# Nanobody Recognition of an Anti-Sigma Factor Antagonist: A Case Study in Interface Chemistry

The target is an anti-sigma factor antagonist from Herbaspirillum.

Target sequence: MKLETSQNDGVMIVRASGRLDANGAGEFVVQLREQCDGTAKKLILDFSGLTELGSAGLRVLYLLSKKTKGARDCLLVAGMRPCVRDVFDDTGFVALYKVVDTVEECLHASHA

Starting nanobody, numbered sequentially along the chain shown: QVQLVESGGGLVQAGGSLRLSCAASGFIISLRTMRWYRQAPGKEREWVAAIGRLGFKTYYADSVKGRFTISRDNAKNTVYLQMNSLKPEDTAVYYCNVLISLGGFDIDWYWGQGTQVTVSA

Every structure and every binding outcome described here was computed by a model; none was measured in the laboratory.

## CDR2 and CDR1 at the acidic helix

The first variant carried Y59R, a change in CDR2. Predicted affinity decreased, and the starting design remained the current lead. In that design the binder's Y59 packed against the target's D86 and hydrogen-bonded to D89. The model could not place R59 reliably, so its new contacts are unknown. A positive charge near two acidic residues looks reasonable on paper, and the contacts do not explain why it fared worse here.

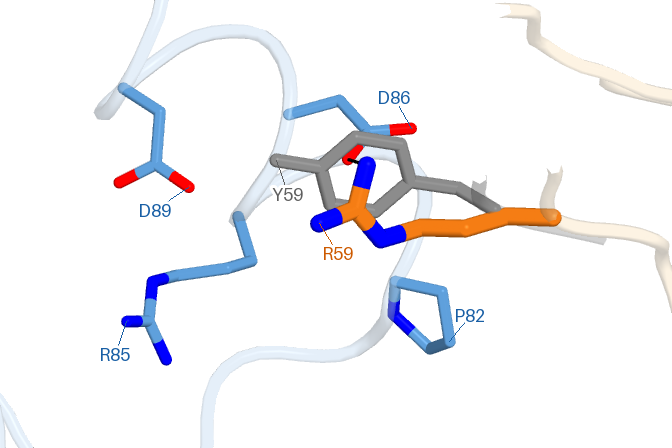
Close-up of Y59R with the old side chain in gray, the new one in orange and target residues P82, R85, D86 and D89 in blue. Each close-up shows one of several predicted models, with close polar atoms joined by dashes; the text counts only contacts that most of the models share.

The second variant replaced a charged CDR1 residue with a greasy one, R35I. Its predicted affinity was lower than the lead's, so R35 was kept. The arginine had packed on the target's D86 and formed salt bridges with both D86 and D90. Isoleucine carries no charge and cannot form either bridge, which probably accounts for the drop, although the position of I35 itself was uncertain.

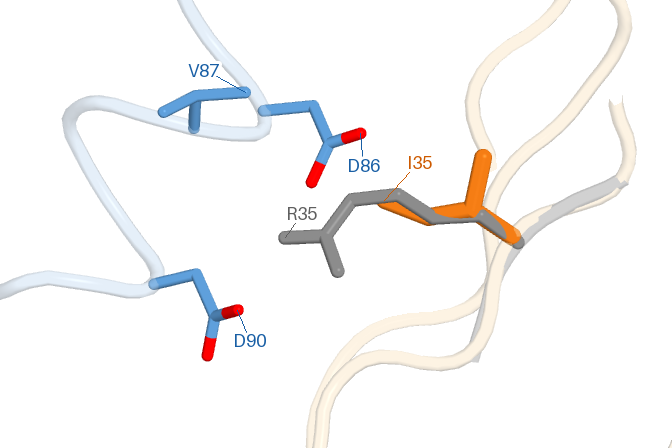
Close-up of R35I, with the variant laid onto the earlier design's pose, near target residues D86, V87 and D90.

Two CDR2 changes came together in the next variant, K57V and Y59K. Predicted affinity fell, and neither was carried forward. In the lead, the binder's K57 made a salt bridge with the target's D89 while sitting near the like-charged R85, and Y59 contacted D86 and D89. Neither new side chain was placed with confidence. Valine cannot replace the salt bridge of K57, which may have contributed, but the pair does not show which change mattered more.

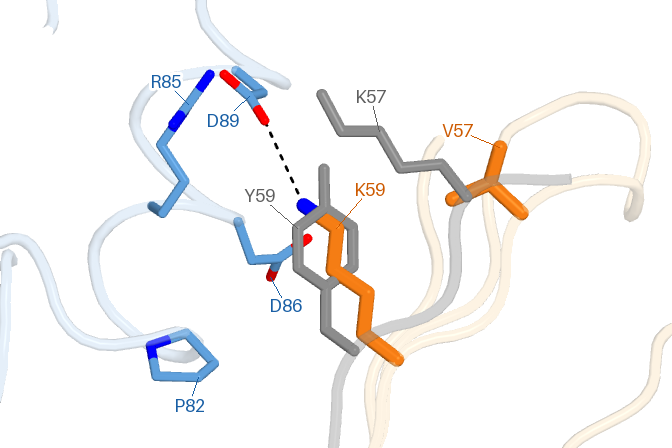
Close-up of K57V and Y59K beside target residues P82, R85, D86 and D89.

## CDR3 beside V87 and T91

In CDR3, L99I exchanged one branched, nonpolar side chain for another of the same size. Predicted affinity increased, and this variant became the current lead. The binder's L99 had made only loose contact with the target's V87, D90 and T91, whereas I99 packed firmly against V87 and T91. The different branching of isoleucine may simply fit this shallow nonpolar spot better. Elsewhere, the binder's R35 gained packing on D90 and W109 gained packing on S55, while E44 lost its salt bridge with R19.

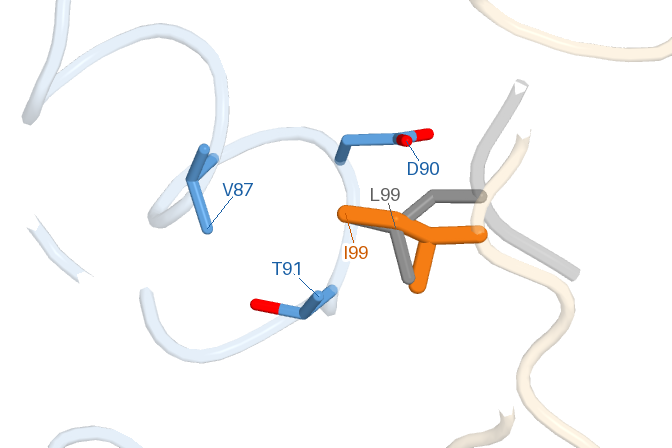
Close-up of L99I and target residues V87, D90 and T91.

## CDR1 and the tip of CDR3

The next variant joined T33N in CDR1 with G104P in CDR3. Predicted affinity rose again, and both changes entered the current lead. The binder's T33 had touched the target's D86 and D90 only lightly. N33 hydrogen-bonded through its side chain to both the side chain and the backbone of D86, its own backbone bonded to D90, and it packed on D90. Meanwhile G104, which had no steady contact, gave way to P104, which packed on Y62. An amide side chain suits this polar, acidic site, and proline offers a nonpolar surface that glycine lacks, so either could have helped; the variant does not separate them.

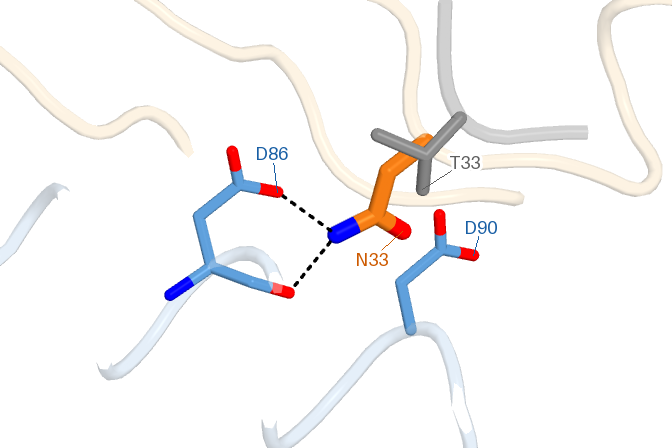
Close-up of T33N next to target residues D86 and D90.

K57R then swapped one positively charged CDR2 residue for another. Predicted affinity was essentially unchanged, and the lead kept its lysine. Both side chains formed a salt bridge with the target's D89, and both lay near the like-charged R85. Positive charge, common to the two, is probably what counts here.

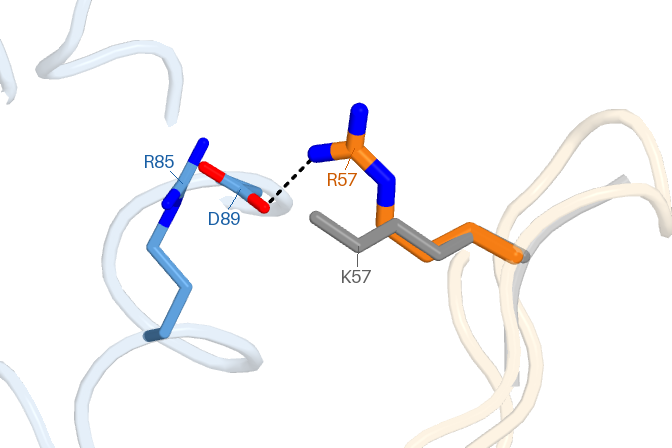
Close-up of K57R near target residues R85 and D89.

Late in CDR3, I107L was tried. It left predicted affinity about where it was, so I107 stayed. The isoleucine packed on the target's L58, and its backbone hydrogen-bonded to S55. Leucine still packed on L58 and also on S55, though that backbone bond was no longer seen. Similar size and greasiness may explain the even result, despite some packing lost by the binder's R35 on D86 and R53 on D90.

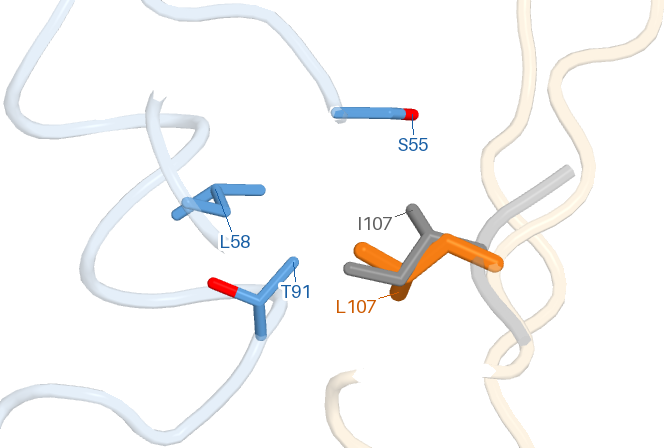
Close-up of I107L with target residues S55, L58 and T91.

Another paired variant combined N33K in CDR1 with I99V in CDR3. Predicted affinity decreased, and the lead retained N33 and I99. K33 gained a salt bridge with the target's D86 and kept its packing on D90, but the hydrogen bonds made by N33 disappeared. V99 no longer packed on V87 and only grazed D90 and T91, perhaps because valine is smaller than isoleucine. The binder's R53 also lost its contacts with D90. Since the changes were made together, the fall cannot be assigned to either one.

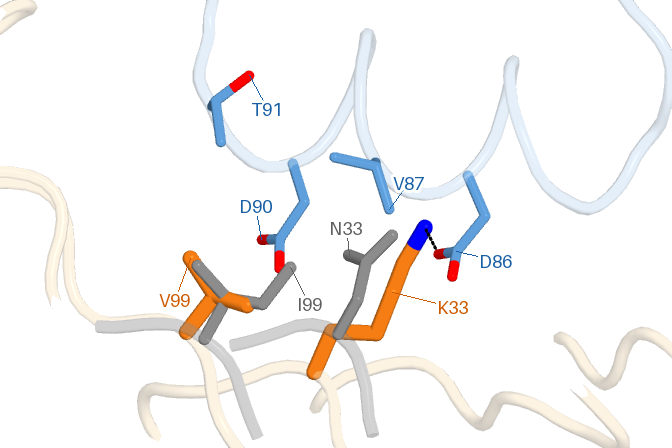
Close-up of N33K and I99V around target residues D86, V87, D90 and T91.

## The acidic helix revisited

Y59R returned, this time in the current lead rather than the starting design. Now predicted affinity stayed about the same, and Y59 was retained. The tyrosine packed on the target's P82, R85 and D86 and hydrogen-bonded to D89. R59 kept the packing on P82 and made a salt bridge with D89, but it sat close to the like-charged R85, and the binder's K57 lost its own salt bridge with D89. One charge contact may largely have replaced another. The differing results show that the effect of a change can depend on the design around it.

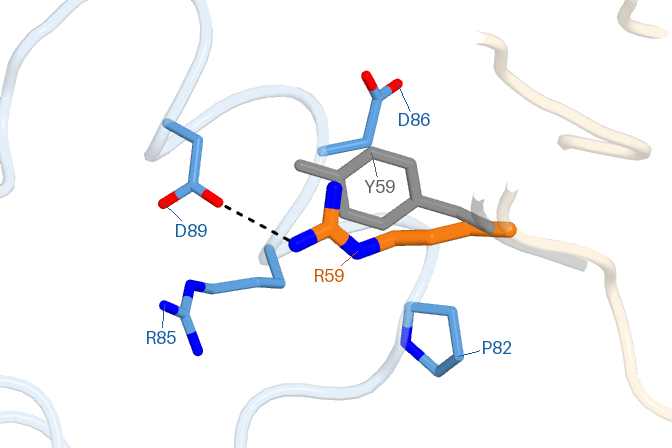
Close-up of Y59R in the newer design, with target residues P82, R85, D86 and D89.

At the central CDR1 position, R35D reversed the charge. Predicted affinity fell sharply, and the arginine stayed. R35 had been salt-bridged to the target's D86 and D90. An aspartate there would face two side chains of its own charge, so repulsion is a likely cause, although the model gave no dependable placement for D35.

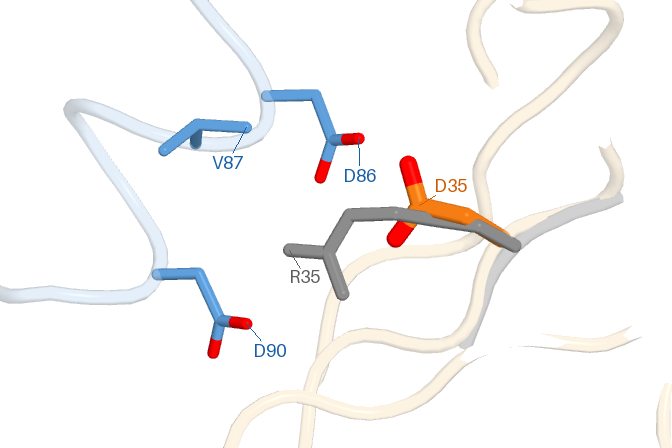
Close-up of R35D, with the variant laid onto the earlier design's pose, facing target residues D86, V87 and D90.

## CDR3 around Y62

F105G removed a large aromatic side chain from CDR3. Predicted affinity increased, and the change was carried into a new current lead. The binder's F105 had packed on the target's R59, Y62 and L63, while G105 made only slight contact with Y62. The binder also settled into a shifted pose. There its E44 packed on R19 and hydrogen-bonded to N23, despite lying near the like-charged D21, while N33 lost some of its hydrogen bonds. Removing the bulk may have allowed this shift, but the contacts alone do not show why the exchange was favorable.

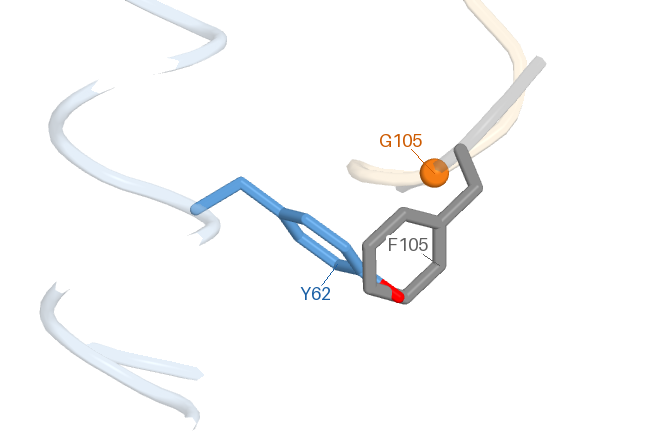
Close-up of F105G at target residue Y62, with the old binder laid onto the new pose.

Back in CDR1, R32F exchanged a positive charge for an aromatic ring. Predicted affinity went down, and R32 was kept. Neither side chain had a steady contact with the target. The only recorded shift was at the binder's N33, whose hydrogen bond moved from the target's D86 to D90. That does not account for the decrease, which remains unexplained.

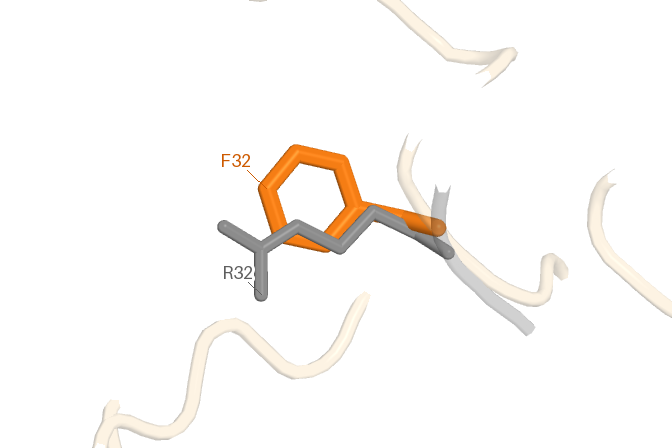
Close-up of R32F, where no target residue lies near enough to be drawn.

P104V tested another nonpolar side chain at the CDR3 tip. Predicted affinity decreased, so the lead held on to its proline. P104 packed across the target's Y62, G92, F93 and L96, but V104 kept only Y62. Both residues are nonpolar, so the narrower contact, rather than any change in polarity, is the likelier reason. The binder's E44 also lost its hydrogen bond to N23, and the backbone of W47 lost its bond to E52.

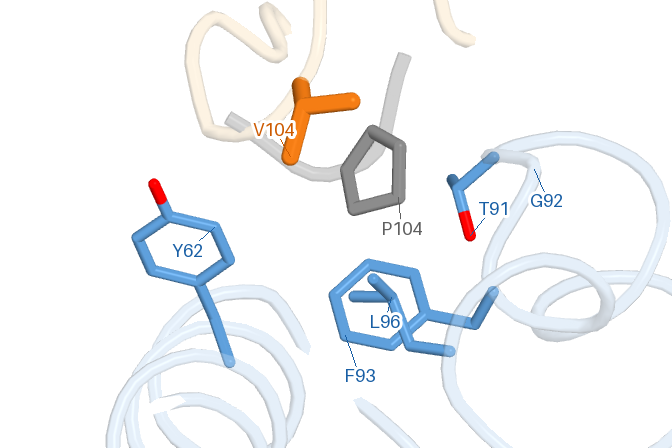
Close-up of P104V among target residues Y62, T91, G92, F93 and L96.

## Charge at positions 35 and 59

R35F in CDR1 and Y59E in CDR2 were introduced together. Predicted affinity dropped steeply, and neither was adopted. In the lead, R35 bridged the target's D86 and D90, while Y59 packed on P82. The new side chains could not be placed with confidence. The pair removed a positive charge and added a negative one near an acidic surface, which probably hurt, but the separate shares of the two changes cannot be told from this variant.

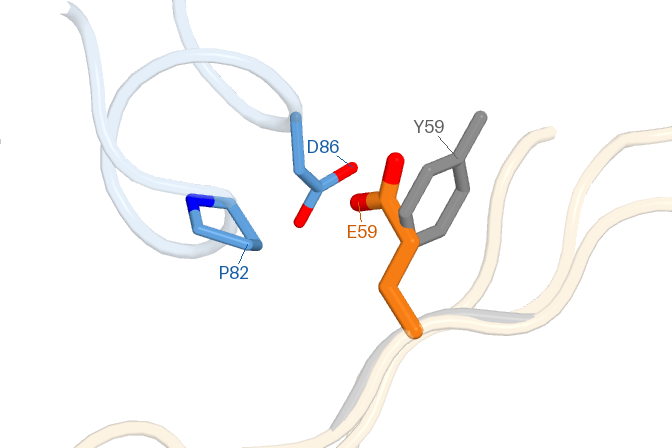
Close-up of Y59E, with the variant laid onto the earlier design's pose, near target residues P82 and D86.

## CDR3 and CDR1 at the margins

S101A trimmed a hydroxyl group from CDR3. Predicted affinity barely moved, and the serine remained. S101 had brushed the target's D90 and T91, whereas A101 packed on T91. The binder's E44 lost its hydrogen bond to N23. Both side chains are small, which may be why the site accepted either.

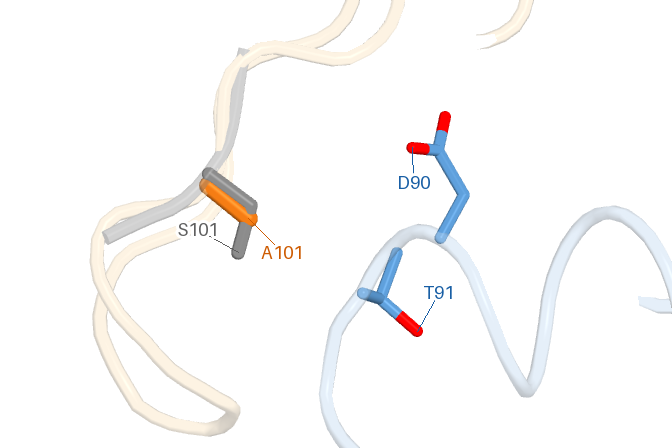
Close-up of S101A and target residues D90 and T91.

I28T, near the start of CDR1, made a nonpolar side chain polar. It too left predicted affinity about level, and I28 was kept. Neither residue made steady contact with the target, which fits the lack of effect.

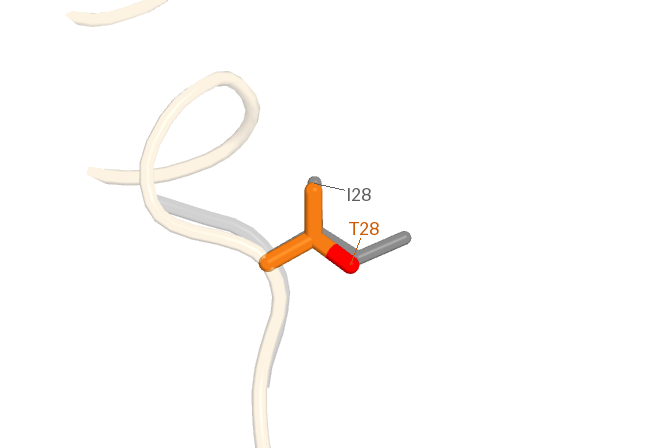
Close-up of I28T, with no target residue near enough to be drawn.

R35T put a short, neutral side chain at the central CDR1 site. Predicted affinity fell far below that of the lead, and R35 stayed once more. Threonine has no charge with which to replace the salt bridges to the target's D86 and D90, the most probable reason for the loss, though T35 was not placed reliably.

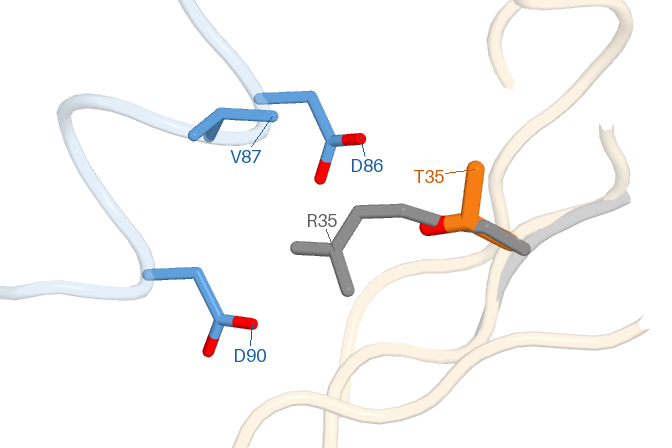
Close-up of R35T, with the variant laid onto the earlier design's pose, beside target residues D86, V87 and D90.

S101R placed a long, charged side chain where serine had been. Predicted affinity decreased, and S101 was retained. R101 made only light contact with the target's T91 and G92. The binder's P104 lost its packing on G92 and F93, perhaps because the larger side chain disturbed the loop. E44 again lost its bond to N23, but the same loss accompanied S101A without a clear penalty, so it is unlikely to be the whole story.

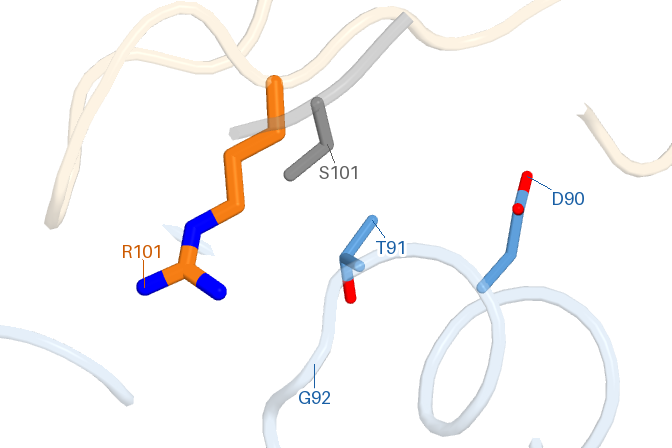
Close-up of S101R and target residues D90, T91 and G92.

## The assembled interface

The best design overall was the lead established by F105G, which also carries L99I, T33N and G104P. Its predicted affinity is far higher than that of the starting design, and the model is moderately confident in its interface.

Final nanobody sequence: QVQLVESGGGLVQAGGSLRLSCAASGFIISLRNMRWYRQAPGKEREWVAAIGRLGFKTYYADSVKGRFTISRDNAKNTVYLQMNSLKPEDTAVYYCNVIISLGPGDIDWYWGQGTQVTVSA

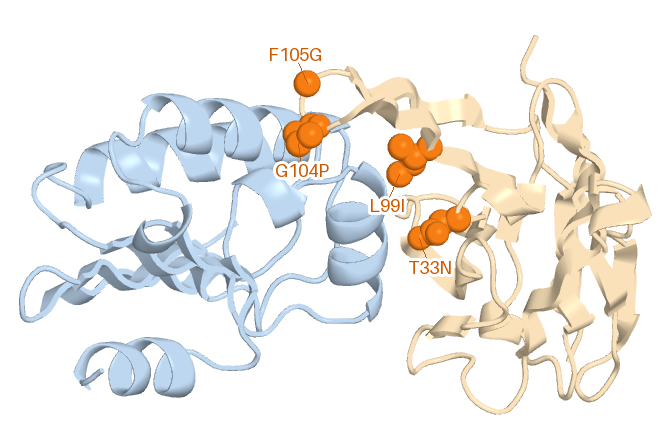
The whole final complex, with the target in pale blue, the binder in pale orange and the side chains that differ from the start as orange spheres.

## What this target wants from a binder

The predictions favor a positive charge at the center and compact, nonpolar contacts around it. Binder position 35 is the clearest case: arginine bridges the target's D86 and D90, and every neutral or acidic replacement fared worse, though phenylalanine was tried only alongside Y59E. At 33, asparagine offers hydrogen bonds to the same acidic pair, but its benefit was never separated from that of G104P.

In CDR3, position 99 favors isoleucine over leucine for packing on V87 and T91; valine did worse only in a pair. Position 104 favors proline over valine against Y62, G92, F93 and L96. Position 105 favors glycine over phenylalanine, and 101 is best kept small. Position 107 accepts isoleucine or leucine near L58.

In CDR2, lysine and arginine serve equally at 57, facing D89. Position 59 is less settled, since arginine's effect varied with the design around it. R32 is worth keeping even though its role is unclear, while position 28 appears tolerant. The binder's W47 and W109 make broad contacts in the final model but were never varied, so their importance remains an expectation.

The main things to avoid are losing or reversing the charge at 35, adding bulk at 101, and assuming that a change will behave the same way in every design.